# Fitting a minibinder to a bacterial anti-sigma-factor antagonist

The surface covered by this binder is a patch of helices and adjoining loops on a bacterial anti-sigma-factor antagonist. Leucines and small residues occupy its middle, and lysines and an arginine stand around the edge. The binder, 92 residues long, laid a β-sheet across it.

Target sequence: MECTVTHAGSNVHFTVTGKIDEQGAEELKARFLSLDRSAITDAIFDFSDVPHIGSAGIGKLLLFYKELAVSGGVIRIENVSPALYDLFAVLRLDSIFSISKG

Starting binder: SSILEEAEEALELIKKILDFEVIKIEEEDEDIADVTVKKNGKKLDMHIYLLDDTLTAILEFETDDGKYVVLAFFKELDSDEIEVDPYKEKLQ

Computed backbone of the complex, before any changes:
């Protein structure tokens, strides 16, 4: 898994490439923790090149959600494949994250 | 109650539905627990999180025929009932 982070004001864009397995989830957490999280209003994850996310990755996204919520920030997940969109819906995560298909 | 206590309660309810042994429960956050279970000789990871008084447990595994399965369990904190929703990637 690879992750590129870019800033546009208080918007932080995570372009993620590859499967988010256990190792990928730890890499994503390390990337997120390197940021000034109190300055983020929107953390936007581009999943256009993400074929799969496991429960470890979902857990990290929930951790990020809780941390951003302290300062009023939100998580957006964009360009999600139809299969991943259905997974998020089954897990009822579409009430927590702003999730859109590609 | 701590996330560890809530996770233990949820796991006892889930055991009424699935046969597994709890190997380890770890607190990752005040509202997130990581659980290792043993089912049919295999160690599996279960992630348990609390949001808005609903505790969600996520168990995922790959079947021998290559299907990806997710079992999501939902429990309200003050309830002794648990709801289960299965997801199978290759069955839709």
């Amino acid at each position: 898994m690879e992750c590129t982070v870019t800033h546009a004001g208080s918007n932080v864009h995570f372009t993620v490439t590859g499967k988010i397995d256990e190792q990928g989830a730890e890499e994503l957490k390390a990337r997120f923790l390197s940021l000034d999280r109190s300055a983020i209003t929107d953390a936007i994850f581009d999943f256009s090149d993400v074929p799969h996310i496991g429960s470890a990755g979902i857990g990290k996204l929930l951790l990020f959600y809780k941390e951003l919520a302290v300062s009023g920030g939100v998580i957006r997940i964009e360009n999600v494949s139809p299969a991943l969109y259905d997974l998020f819906a089954v897990l009822r995560l579409d009430s927590i994250f702003s999730i859109s298909k590609g | 109650s701590s996330i560890l206590e809530e996770a233990e309660e949820a796991l006892e309810l889930i055991k009424k539905i699935l046969d597994f042994e709890v190997i380890k429960i770890e607190e990752e956050d005040e509202d997130i627990a990581d659980v290792t279970v043993k089912k049919n000789g295999k160690k599996l990871d279960m992630h348990i999180y609390l949001l808005d008084d609903t505790l969600t447990a996520i168990l995922e595994f790959e079947t021998d025929d290559g299907k990806y399965v997710v079992l999501a369990f939902f429990k309200e904190l003050d309830s002794d009932e648990i709801e289960v929703d299965p997801y199978k990637e290759k069955l839709q």

At the outset, the binder's central strands covered target Ser55, Leu62, Leu87 and Leu91, while acidic side chains on its outer strands paired with target Lys60, Lys66 and Arg92. Every structure here, and every gain, loss or lack of change in binding, is a computational estimate rather than a measurement. Each design made one or more swaps in the running best and was compared with it.

## 1. D34E

Binder Asp34, on the second strand, had no stable contact with the target. Lengthening it to glutamate left predicted binding about the same. Glu34 came near target Glu22, a meeting of like charges that offered no obvious benefit, and the starting binder remained the running best.

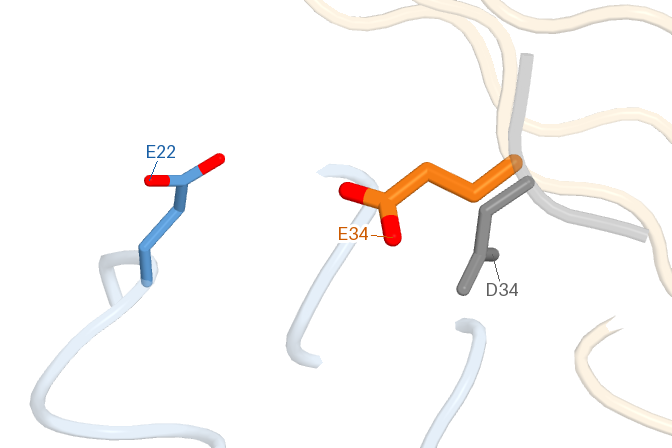
D34E near target Glu22, with the old side chain in gray, the new one in orange and target residues in blue. Dashes in these pictures mark polar contacts in a single prediction; the text goes by what most predictions agree on, which may be fewer bonds.

## 2. H47V + Y87H + E89Q

On the third strand, binder His47 hydrogen-bonded to target Ser55 and lay against Ser55 and Ala56. On the sixth, binder Tyr87 bonded to the backbone of target Ala83 and covered Asp86, Leu87 and Val90, while binder Glu89 had no regular partner.

Together the swaps were predicted to boost binding greatly, making this the running best. Val47 rested on target Ser55, His87 stayed against target Asp86 and Leu87, and Gln89 hydrogen-bonded to target His52. Elsewhere, binder Glu28 gained a salt bridge to target Lys29, and binder Asp85 lost one to target Arg92. Smaller side chains may have let the sheet settle better, though no single swap can take the credit.

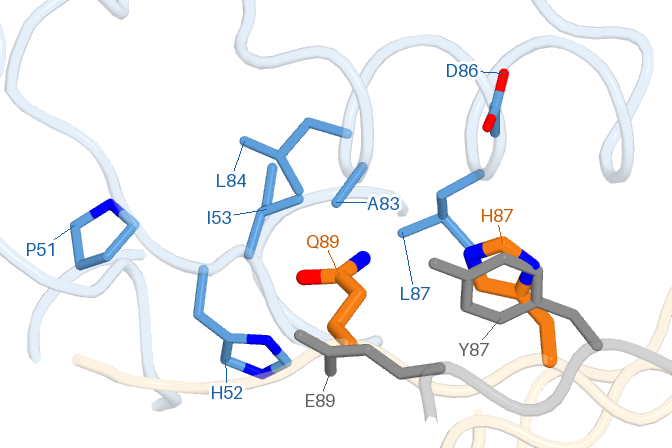
Y87H and E89Q with target residues including His52, Ala83, Asp86 and Leu87.

## 3. E8K

Glu8, in the binder's helix, lay away from the interface. Reversing its charge had no appreciable effect on predicted binding. The lysine found no target partner either, and it was not kept.

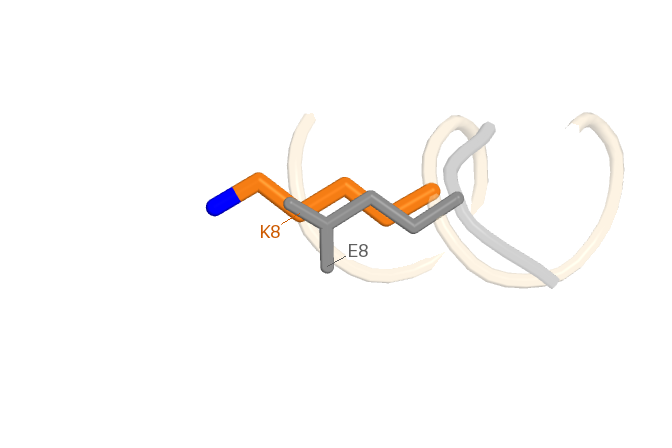
E8K, with no target residue near enough to be drawn.

## 4. Y68F

Binder Tyr68, on the fifth strand, hydrogen-bonded to target Lys19 and leaned on His52. Without its hydroxyl, predicted binding held steady, so the tyrosine stayed. Phe68 still met target His52, suggesting that the bond to Lys19 contributed little.

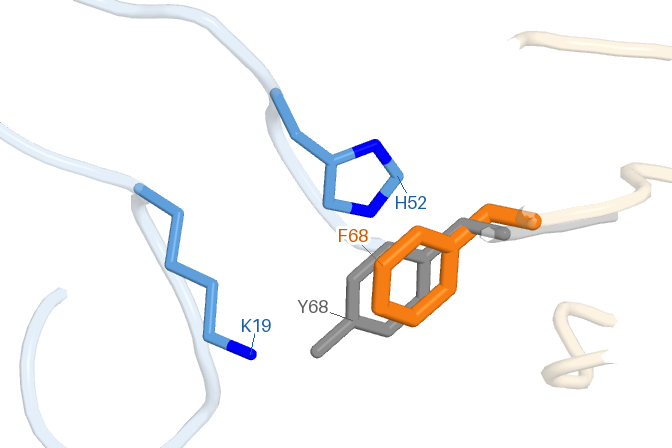
Y68F beside target Lys19 and His52.

## 5. Y68L + Q89F + K90M

Binder Tyr68 and Gln89 both met target His52, with Tyr68 also reaching Lys19, while binder loop residue Lys90 had no lasting contact. Making all three hydrophobic was predicted neither to boost nor to diminish binding, and the running best stood.

Leu68 remained against target His52, Phe89 lay on target Asp86, Leu87 and Val90, and Met90 stayed free. The new packing may simply have offset the lost hydrogen bonds.

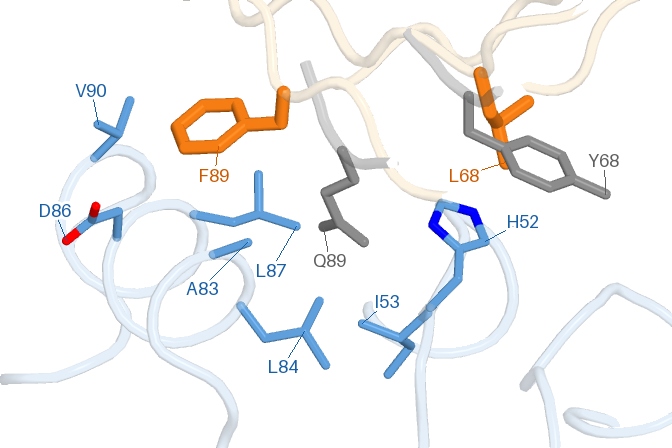
Q89F and Y68L with target residues including His52, Asp86, Leu87 and Val90.

## 6. D29S + Y68M

Binder Asp29, on the first strand, sat against target Leu63 and formed a salt bridge with Lys66. Binder Tyr68 still engaged target Lys19 and His52. This pair of swaps was predicted to diminish binding and was dropped.

Ser29 only grazed target Leu63 and no longer held Lys66, whereas Met68 kept the His52 contact. Because position 68 had tolerated other side chains, the serine is the likelier cause, but it was never tested alone.

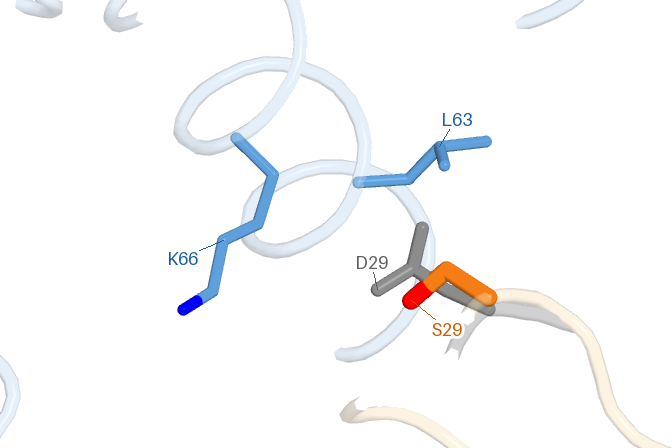
D29S beside target Leu63 and Lys66.

## 7. M46L

Binder Met46, on the third strand, only brushed target Ser55. With leucine there, the binding prediction was essentially unchanged. The contact remained just as marginal, and methionine was retained.

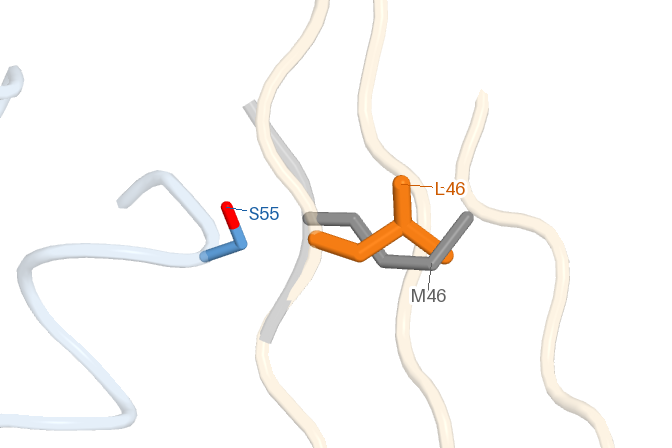
M46L near target Ser55.

## 8. D85E

Binder Asp85, on the sixth strand, now made only glancing contact with target Val90. Extending it to glutamate was predicted to boost binding, and this became the running best. Glu85 packed against Val90 without restoring the salt bridge to target Arg92, so the gain probably came from the reach of the extra methylene.

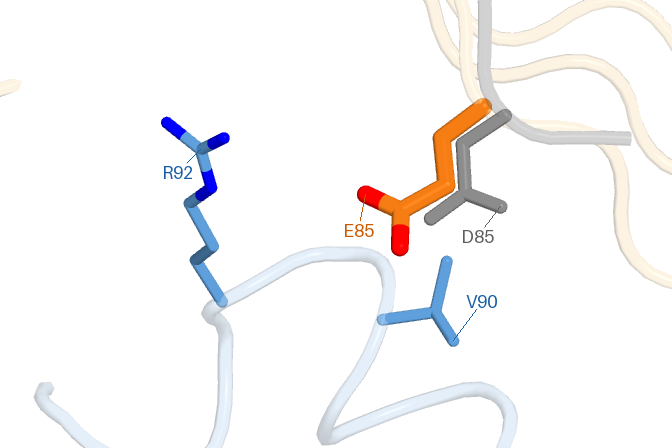
D85E beside target Val90 and Arg92.

## 9. I32Y + F74E + H87K

Binder Ile32, on the second strand, lay across target Leu62, Leu63 and Lys66. Binder Phe74, on the fifth, covered target Leu91 and Arg92, and binder His87 hydrogen-bonded to target Asp86 while resting on Leu87. The combination was predicted to diminish binding sharply, and none of it was kept.

Tyr32 met the same target residues, but Glu74 scarcely reached target Val90 and Arg92, and Lys87 lost touch altogether. Binder Glu28 also lost its salt bridges to target Lys29 and Lys60. Replacing rings with charges beside exposed leucines was plausibly costly, although the tyrosine may share the blame.

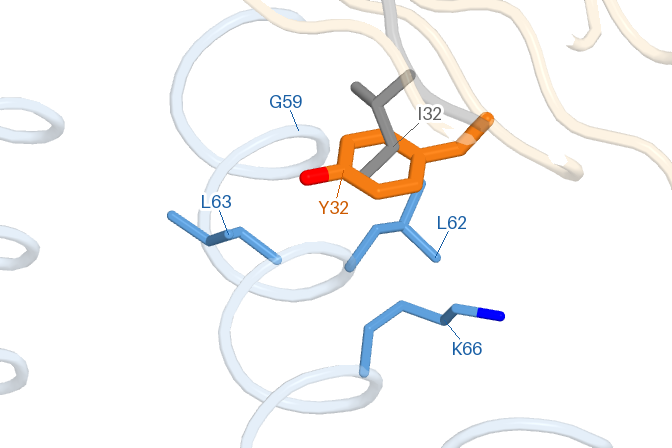
I32Y with target Gly59, Leu62, Leu63 and Lys66.

## 10. I32M + I58N + Q92M

Binder Ile32 again started on target Leu62, Leu63 and Lys66. The binder's Ile58, on the fourth strand, touched the target's Ser55, Ile58 and Leu91, while binder Gln92 was free at the chain's end. Predicted binding diminished, so the running best stood.

Met32 traded target Lys66 for Gly59, and Met92 found no partner. Asn58 hydrogen-bonded to target Ser55 and still touched Leu91, but lost the target's Ile58. An amide may be a poor fit among those hydrophobic residues, though its effect cannot be separated from the others.

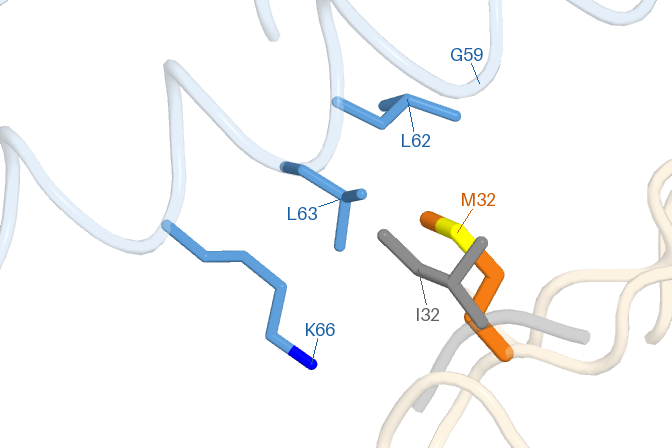
I32M with target Gly59, Leu62, Leu63 and Lys66.

## 11. D45H

Binder Asp45, on the third strand, made a backbone hydrogen bond to target Ser55, with its carboxylate close to target Glu22. Histidine here was predicted to boost binding and was carried forward.

His45 kept the backbone bond, lay against target Glu22, Ser55 and Ala56, and added hydrogen bonds to Ser55 and the Ala56 backbone. It seems to have relieved a repulsion while supplying a ring able both to pack and to bond.

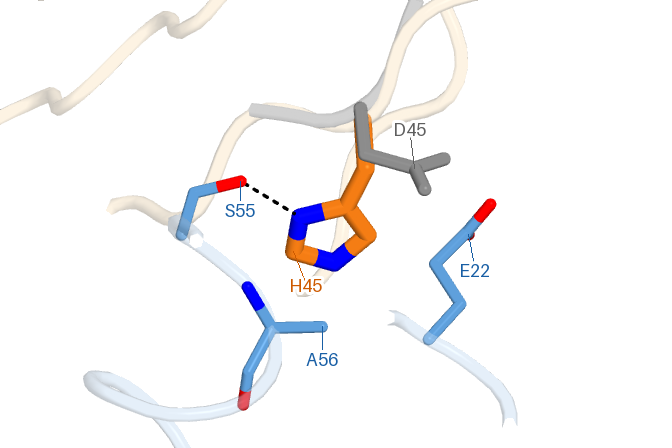
D45H with target Glu22, Ser55 and Ala56.

## 12. H45K

Binder His45, nestled against target Glu22, Ser55 and Ala56, was next swapped for lysine. The change was predicted to diminish binding, and histidine stayed.

Lys45 formed a salt bridge with target Glu22 and preserved the backbone bond, but gave up the ring's interactions with Ser55 and Ala56. That close fit was apparently worth more than an exposed charge pair.

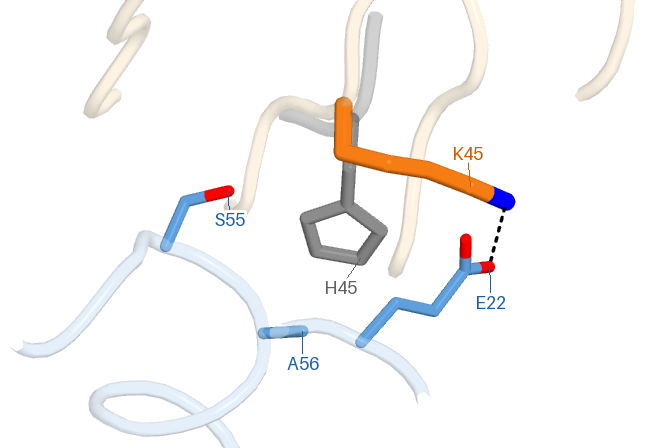
H45K with target Glu22, Ser55 and Ala56.

## 13. E28R

Binder Glu28, on the first strand, paired with target Lys29 and Lys60 and touched Leu63. Arginine made little difference to predicted binding and was not adopted.

Arg28 kept only the Leu63 contact, while across the sheet binder Leu51 and Thr54 picked up target Arg92. Either the lost salt bridges were worth little in solvent, or that shift compensated for them.

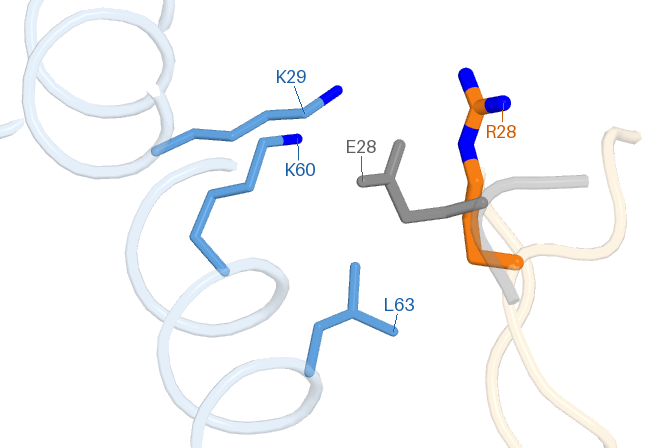
E28R with target Lys29, Lys60 and Leu63.

## 14. K90I

Binder Lys90, in the terminal loop, just skimmed target Ala83. Predicted binding was about level with isoleucine in its place, so lysine remained. Ile90 made no consistent contact, leaving its hydrophobic surface unused.

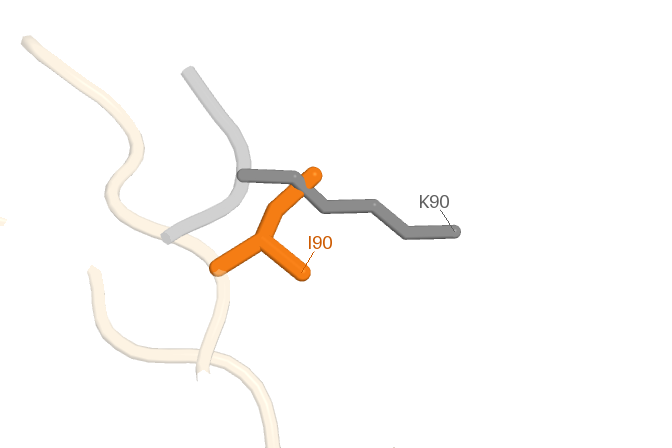
K90I, with no target residue close enough to show.

## 15. Y49N

Binder Tyr49, on the third strand, rested on target Leu62. The much smaller asparagine was predicted to bind about equally well, and the running best was unchanged.

Asn49 still touched Leu62. The backbone of binder Leu50 gained a hydrogen bond to target Lys66 as binder Asp29 lost its salt bridge there. The aromatic ring seemed dispensable, as did that particular way of holding Lys66.

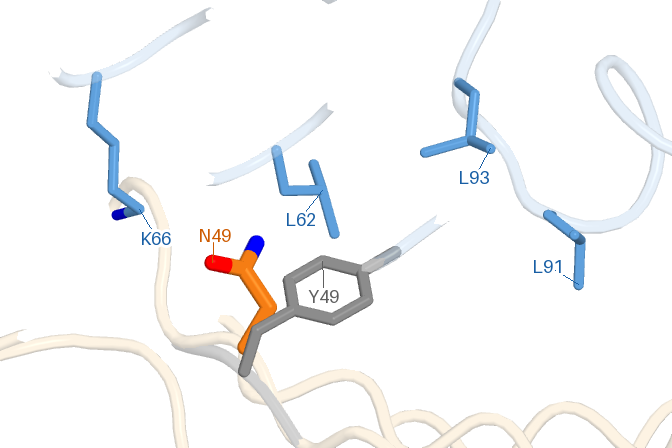
Y49N with target Leu62, Lys66, Leu91 and Leu93.

## 16. V47M

Binder Val47 sat against target Ser55, near the middle of the interface. Methionine was predicted to diminish binding severely and was discarded.

Met47 touched more of the target, reaching Ser55, Ile58, Gly59 and Leu62, but binder Ile32 came off target Lys66 and binder His45 came off target Glu22. The longer side chain probably propped the sheet away from the helix, which would also fit the earlier gain when histidine left this position.

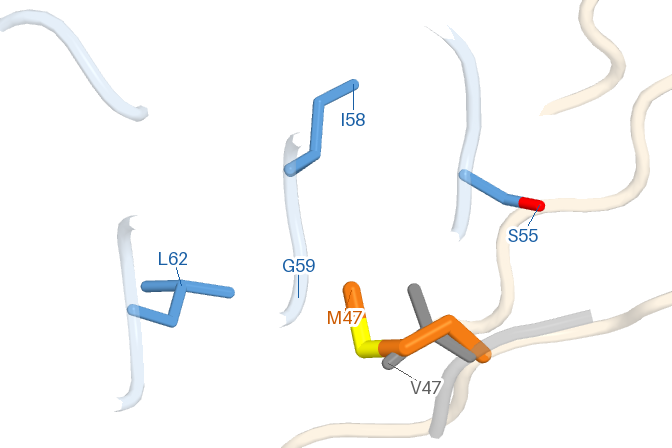
V47M with target Ser55, Ile58, Gly59 and Leu62.

## 17. E60S + V70Y

Binder Glu60, on the fourth strand, lay against target His52 and hydrogen-bonded to it. On the next strand, binder Val70 touched target Leu87. The two swaps were predicted to boost binding, giving a new running best.

Ser60 settled on target Gly54 and Ser55, bonding to the latter's side chain and backbone. Tyr70 kept target Leu87 and reached Ile53, packing against it and bonding to its backbone. Shrinking one residue may have made room for the other to grow, but their separate contributions are unknown.

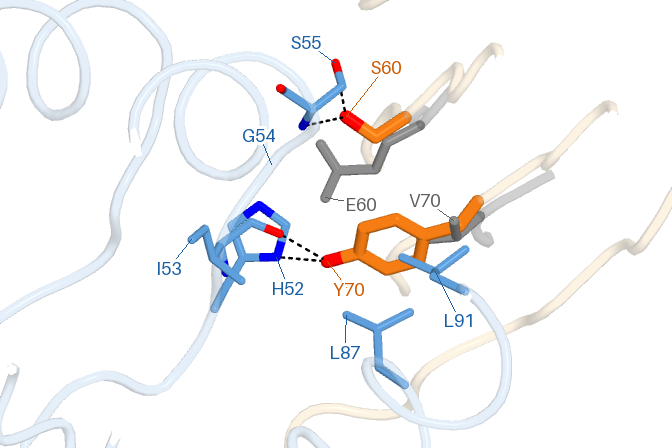
E60S and V70Y with target residues including His52, Ile53, Gly54, Ser55 and Leu87.

## The final design

Design 17 was the best overall, carrying D45H + H47V + E60S + V70Y + D85E + Y87H + E89Q. Its interface was modelled with confidence, and it was predicted to bind far better than the starting binder.

Final binder: SSILEEAEEALELIKKILDFEVIKIEEEDEDIADVTVKKNGKKLHMVIYLLDDTLTAILSFETDDGKYVYLAFFKELDSDEIEVEPHKQKLQ

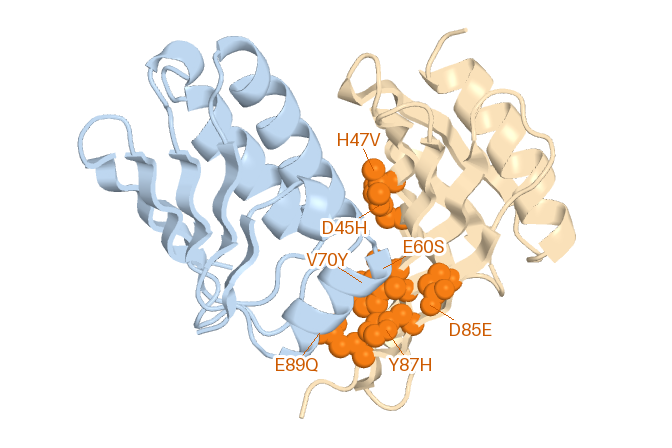
The final complex, with the target in pale blue, the binder in pale orange and side chains that differ from the start as orange spheres.

## What this target wants

The predictions favor a close fit around target Gly54, Ser55 and Ala56. On the binder, that means histidine at 45 for packing and hydrogen bonding, compact valine at 47 and, as a pair, serine at 60 with tyrosine at 70 reaching target Ile53. Glutamate at binder position 85 has the length to meet target Val90.

With less certainty, since they were changed only in groups, the predictions favor keeping binder Ile32, Ile58, Phe74 and His87 over the target's hydrophobic patches, and binder Asp29 beside target Lys66. Binder positions 8, 28, 34, 46, 49 and 90 tolerated the swaps tried, and 68 accepted phenylalanine.

The predictions argue against a long side chain at binder position 47, against trading the ring at 45 for either charge, and probably against polar or charged replacements over the target's leucines. An added contact or salt bridge is not enough if the fit around it suffers.